# A nanobody against a bacterial acyltransferase

The starting design is a nanobody that sits across a helix of its target, a bacterial 1-acyl-sn-glycerol-3-phosphate acyltransferase. All structures here are models, and each effect on binding is computed rather than measured.

Target sequence: MNAQRLADLLAILARLFCGATLRVAEDAAPVENVQRVYIPNHSSHLDFVVLWSALPRRLRRVTRPVAARDYWQKTALRRFLSVHVYRAILIEREHVSVHSNPIEQIMVEMGDDSLILFPEGTRGSGDEIGAFKSGVYHLAHRKPDLQYVPVYIENLNRVLPKGEILPLPLLCSITLGPPLQLEEGESKAAFLTRLRDAVVALKENTE

Starting nanobody: QVQLQESGGGLVQPGGSLRLSCAASGTTIEYNAMGWYRQAPGKERELVASIASNGRISYAESVEGRFTISRDNVKNTLYLQMNSLKPEDTAMYYCRDFNSDSWGQGTQVTVSS

Residues are numbered sequentially along each chain, without an antibody numbering scheme. The target helix presents E104, Q105, V108 and E109. The binder meets it with A33 from CDR1, with S50, A52, S53 and R56 from CDR2, with R96 and F98 from CDR3, and with framework residue Y37. Nearby, the binder's N99 and D101 rest on the target's R69 and S100, respectively.

Each variant carries one mutation in the binder and is compared with the template, the best design up to that point.

## Contacts along the target helix

A33L enlarges the CDR1 alanine that lies against the target's E109. The mutation is predicted to impair binding severely. No reliable pose emerges for the complex, so there are no new contacts to read. The space beside the helix probably has too little room for leucine.

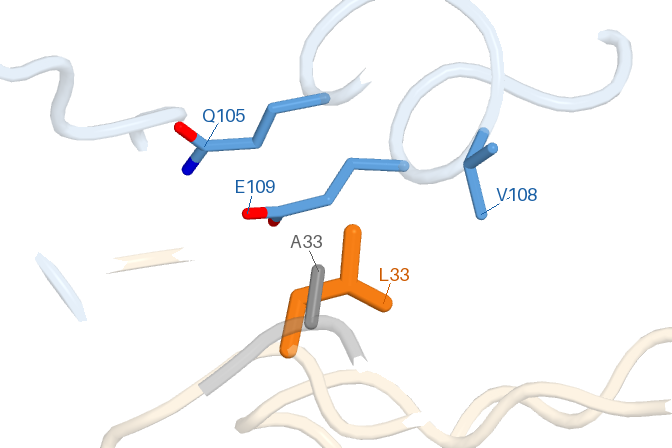
A33L beside the target's Q105, V108 and E109, with the old side chain in gray, the new one in orange and target residues in blue. Here and below, any dashes link polar atoms that lie close in one sampled model; only those that persist from model to model count as bonds in the text.

R56K changes an arginine that hydrogen-bonds to the target backbone at V108 and E109, close to the like-charged target residue R64. Computed binding goes down. The lysine only grazes the target's D112, and the binder's A52 loses its packing on V108. Lysine keeps the charge, but its single amino group seems a poor substitute for a guanidinium that can donate to several carbonyls at once.

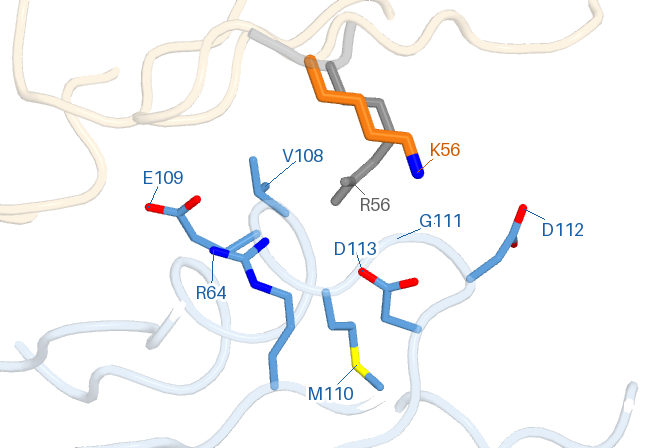
R56K with the target's R64 and the stretch from V108 to D113.

A33T places a small polar side chain where alanine touches the target's E109. This is predicted to be damaging. Threonine packs on V108 and E109 and hydrogen-bonds to the latter, but the binder's S50 and A52 both lose their packing on V108. As with leucine, extra bulk is the likely problem, and a new hydrogen bond does not make up for the neighbors' lost contacts.

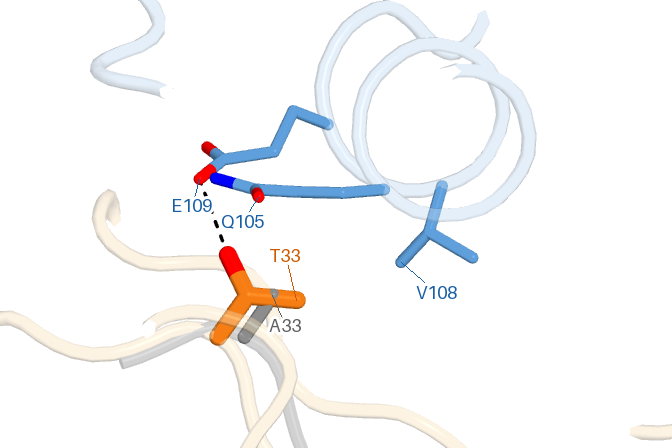
A33T next to the target's Q105, V108 and E109.

R96S shortens the CDR3 residue that forms a salt bridge with the target's E104. It is predicted to impair binding. Serine makes no lasting contact, and the binder's Y37 also loses its hydrogen bond to E104, although W103 gains packing on the target's H99. The glutamate is thus deprived of two partners, which probably explains the cost. The starting design remains the template.

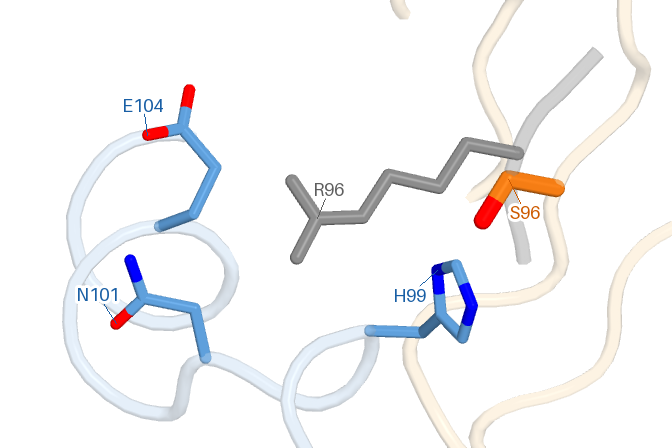
R96S with the target's H99, N101 and E104.

## The rim and center of the interface

N54R replaces a CDR2 asparagine that only brushes the target's R64, R87 and E109. Computed binding goes up. The arginine forms a salt bridge with the target's D113, despite lying near the positive R87, and the pose shifts. The binder's R45, L47 and R56 gain packing on the target's H99, E104 and G111, respectively. Meanwhile A52 loosens from V108 and E109, and S53 loses its backbone hydrogen bond to E109. Reaching the acidic loop plausibly drives the gain, though the new seating may contribute. N54R joins the template.

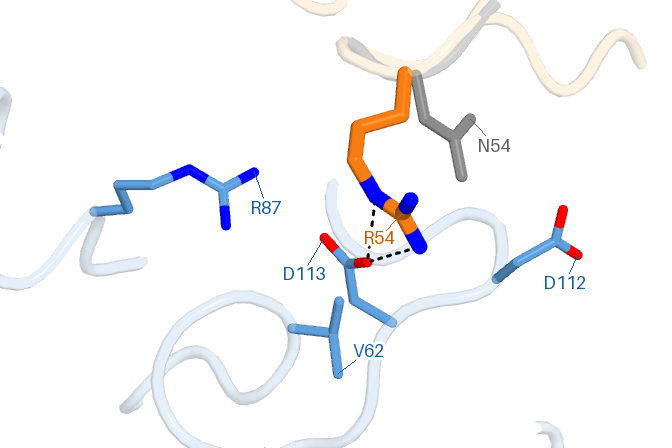
N54R with the target's V62, R87, D112 and D113, the old binder laid onto the new pose.

S50D introduces a negative charge at a serine that packs on the target's V108. The mutation is predicted to be damaging. Aspartate still packs on the valine, so the contacts alone do not explain the result. One possibility is the cost of stripping water from a carboxylate beside a nonpolar side chain.

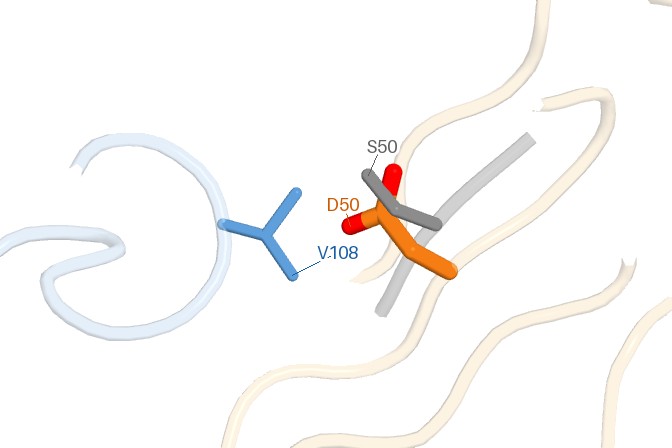
S50D against the target's V108.

D101I makes a CDR3 residue hydrophobic where the template's aspartate has only a glancing contact with the target's R69. Computed binding drops sharply. Isoleucine packs on the target's H95, and the pose shifts. The binder's S53 hydrogen-bonds to E109, but R54 loses its salt bridge to D113, R56 its packing on D112 and R96 a hydrogen bond to S100. A branched, nonpolar residue here apparently reseats the nanobody at the expense of distant contacts.

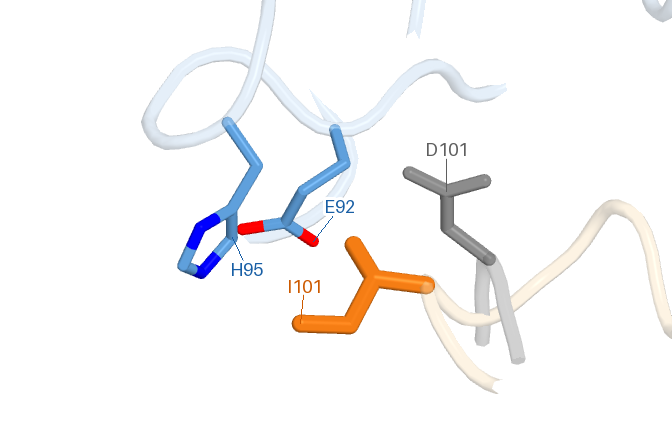
D101I with the target's E92 and H95, the old binder laid onto the new pose.

## CDR2 and the surface facing it

A52N gives an amide to a position where alanine sits just within reach of the target's V108, E109 and G111. It is predicted to be tolerated, with binding about unchanged. Asparagine packs on V108 and E109 and hydrogen-bonds to the V108 backbone, while the binder's F98 loses packing on E109. Gain and loss may cancel, and the template keeps its alanine.

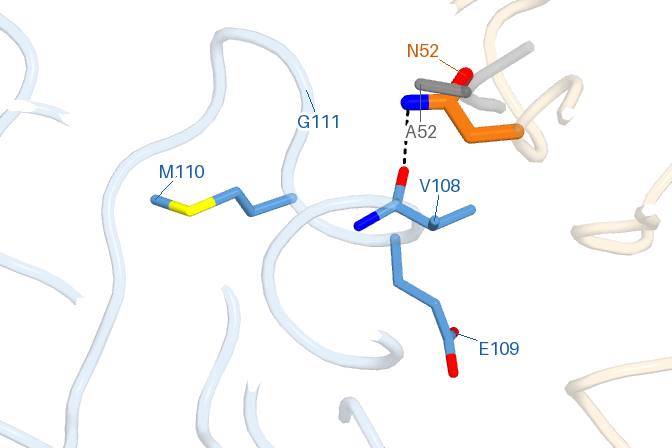
A52N beside the target's V108, E109, M110 and G111.

S53L removes the hydroxyl of a serine that, in this template, hydrogen-bonds to the target's R64. A large fall in computed binding follows. Leucine makes only faint contact with R64, and the binder's R96 loses its hydrogen bond to the target's S100. A hydrocarbon side chain cannot accept a hydrogen bond, and it probably sits poorly among these charged residues.

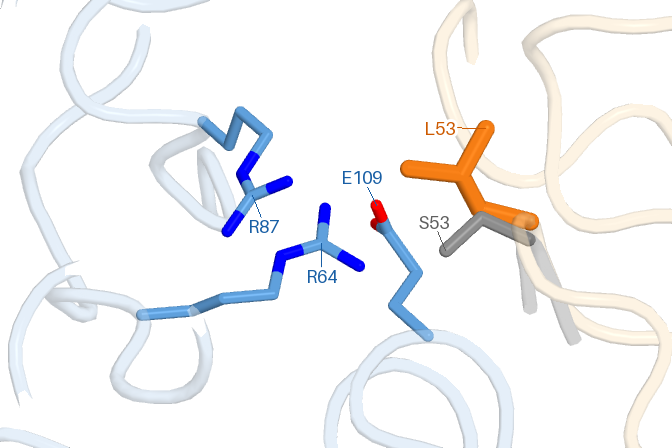
S53L with the target's R64, R87 and E109.

S53R puts a positive charge in place of that same serine, the partner of the target's R64. This is predicted to be highly damaging. The nanobody adopts a different pose, in which R53 packs on the target's N205 and makes backbone hydrogen bonds with E204 and E207. Repulsion from R64 and R87 likely disfavors the original site, so the new contacts are best read as a sign of displacement.

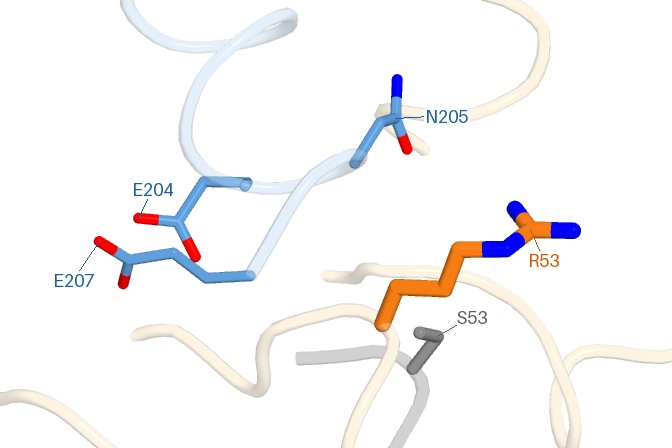
S53R with the target's E204, N205 and E207, the old binder laid onto the new pose.

A52L sets a larger nonpolar residue at the alanine that skims the target's V108, E109 and G111. It is predicted to impair binding greatly, and the model settles on no trustworthy pose. Asparagine, of similar size, is tolerated here, so bulk alone is an unlikely explanation. Leucine may crowd the target backbone while offering it no hydrogen bond.

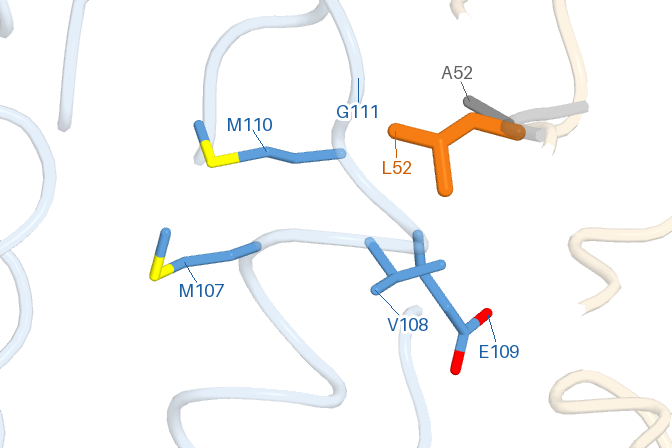
A52L near the target's M107 to G111, the variant laid onto the template's pose.

S50K swaps the serine resting on the target's V108 for a long, positive side chain. Computed binding goes down steeply, and the nanobody cannot be placed with confidence. Since aspartate also fares poorly, reversing the charge is no remedy. The site probably disfavors a buried charge, with lysine's length adding crowding.

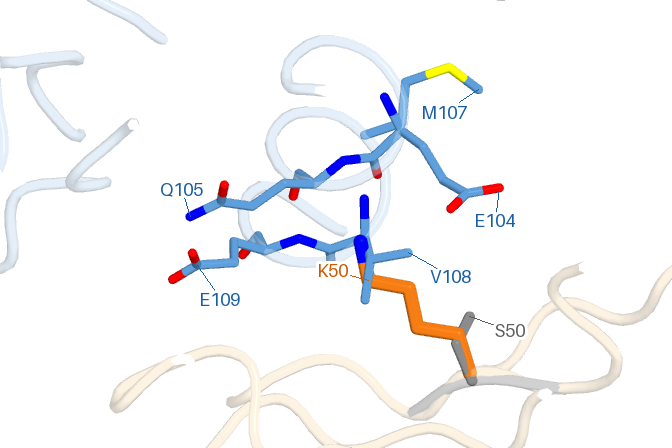
S50K beside the target's E104, Q105, M107, V108 and E109, the variant laid onto the template's pose.

S53D places a carboxylate at the serine that hydrogen-bonds to the target's R64. The mutation is predicted to improve binding. Aspartate forms salt bridges with both R64 and R87. The binder's R54 gives up its bridge to D113 but hydrogen-bonds to the R61 backbone, while Y31 and R96 gain packing on the target's H84 and S100. Charge complementarity fits the whole series at position 53, since the two target arginines should favor an acid over serine, leucine or another arginine. The template now carries N54R and S53D.

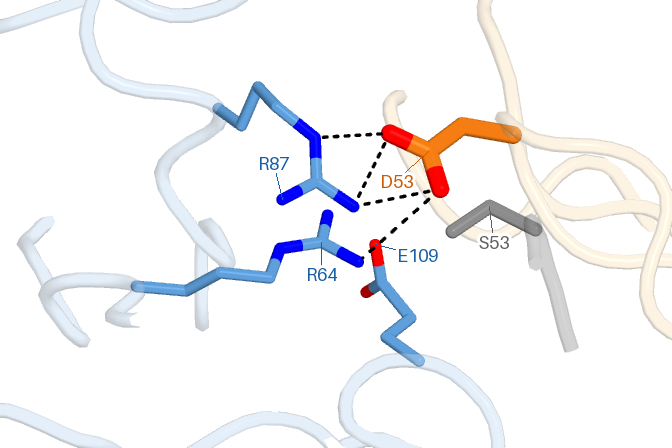
S53D with the target's R64, R87 and E109.

A52N is tested on this template, where the alanine only lightly touches the target's V108. Here it is predicted to be advantageous. Asparagine hydrogen-bonds to the backbone of E109, and the binder's R54 packs on D113 and recovers its salt bridge there. Packing is lost between Y37 and the target's E104, and between R96 and the target's S100. With D53 anchored, the amide may help CDR2 engage the basic and acidic patches together. A mutation's effect can depend on its neighbors, and A52N is now carried forward.

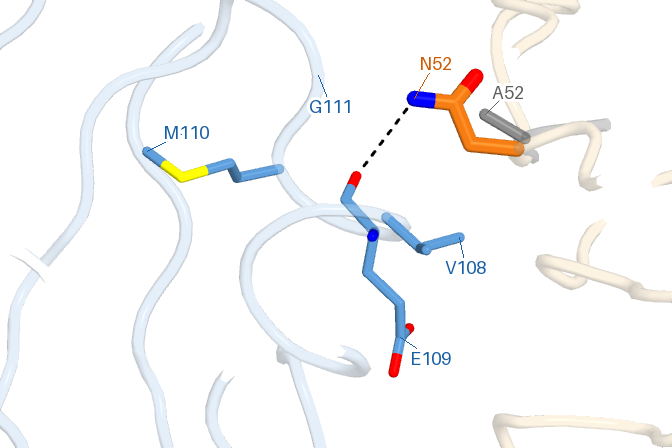
A52N in the S53D background, with the target's V108, E109, M110 and G111.

## CDR3 and the pocket around target V108

D101N neutralizes an aspartate that has only marginal contact with the target's R69 and S100. Computed binding stays about level, and the template is retained. Asparagine packs on R69. Taken with D101I, this suggests that a small polar side chain matters more at this position than a negative charge.

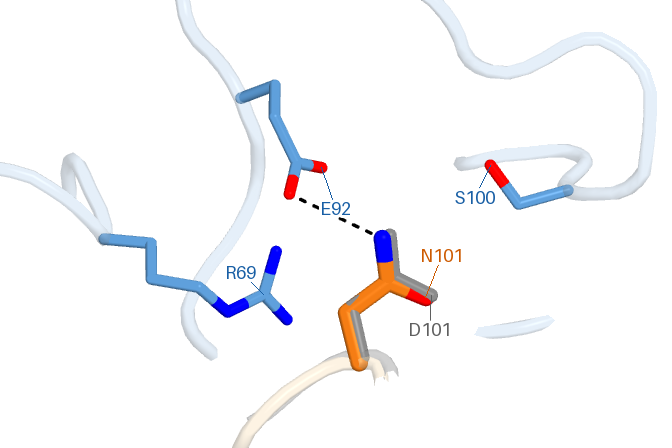
D101N with the target's R69, E92 and S100.

S50R puts arginine where serine packs on the target's V108. The mutation is predicted to be severely damaging, and no dependable pose is found. Together with aspartate and lysine, this points to a snug, uncharged site in which long side chains fare worst. Size and charge cannot be fully separated, because all three replacements alter both.

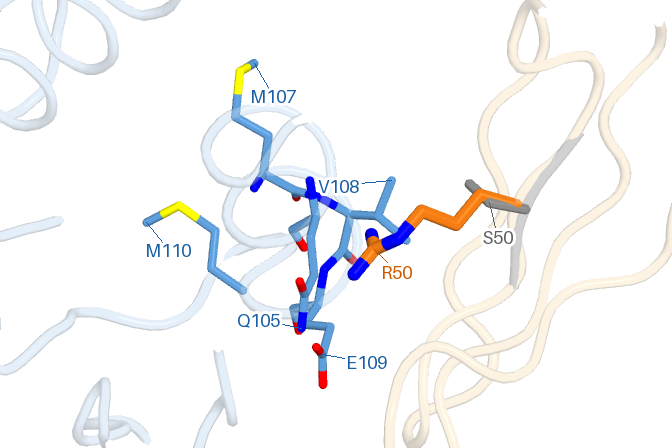
S50R near the target's Q105 and M107 to M110, the variant laid onto the template's pose.

N99R replaces a CDR3 asparagine that hydrogen-bonds to the target's R69 and Q73 through its backbone, and to Q73 through its side chain. It is predicted to be tolerated, with no clear gain. Arginine keeps the backbone bonds, packs on V83 and hydrogen-bonds to the A88 backbone. The binder's Y31, Y37 and R96 also gain packing on the target's V83, E104 and S100. These additions may be offset by the lost side-chain bond to Q73 and by the nearby positive charge of the target's R64. The template keeps N99.

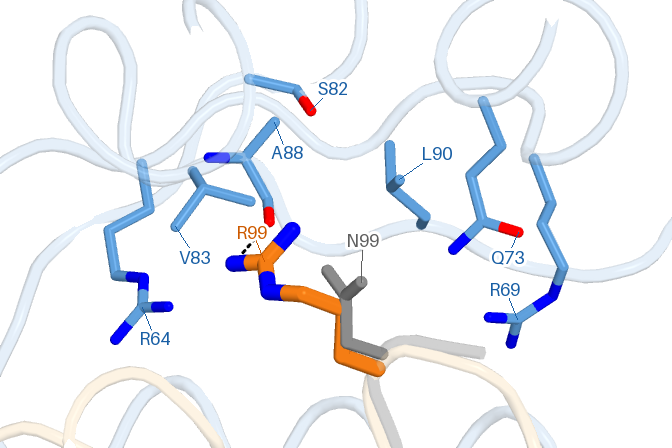
N99R with the target's R64, R69, Q73, V83 and A88.

## What this target asks of a binder

The best design combines A52N, S53D and N54R. It is predicted to bind far better than the starting nanobody, and its interface is modelled with confidence.

Best design: QVQLQESGGGLVQPGGSLRLSCAASGTTIEYNAMGWYRQAPGKERELVASINDRGRISYAESVEGRFTISRDNVKNTLYLQMNSLKPEDTAMYYCRDFNSDSWGQGTQVTVSS

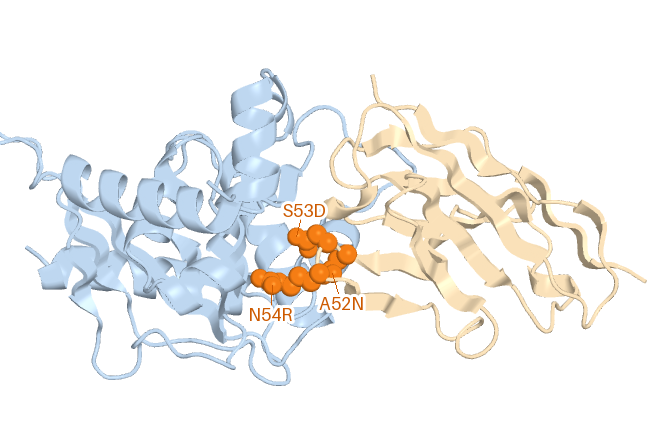
The final complex, with the target in pale blue, the binder in pale orange and the side chains that differ from the start as orange spheres.

The predictions favor small residues against the target helix, with the binder's A33 on E109 and S50 on V108, alongside F98 spanning Q105, V108 and E109. The binder's Y37 and L47 meet the target's E104, and R45 and W103 pack on its H99. Arginine is preferred to serine at binder position 96, at least in the starting pose.

In CDR2, the favored side chains match the target's polar groups one by one. N52 offers an amide to the helix backbone, a benefit seen once D53 is present. D53 pairs with the target's R64 and R87, while R54 and R56 form salt bridges with its D113 and D112. In CDR3, position 99 holds the target's R69 and Q73 largely through backbone bonds and accepts asparagine or arginine, and position 101 accepts aspartate or asparagine.

The predictions argue against extra bulk at binder position 33, charged residues at 50, leucine at 52, leucine or arginine at 53, lysine at 56 and isoleucine at 101. Overall, they favor a close fit over the helix, with complementary charges around its edge.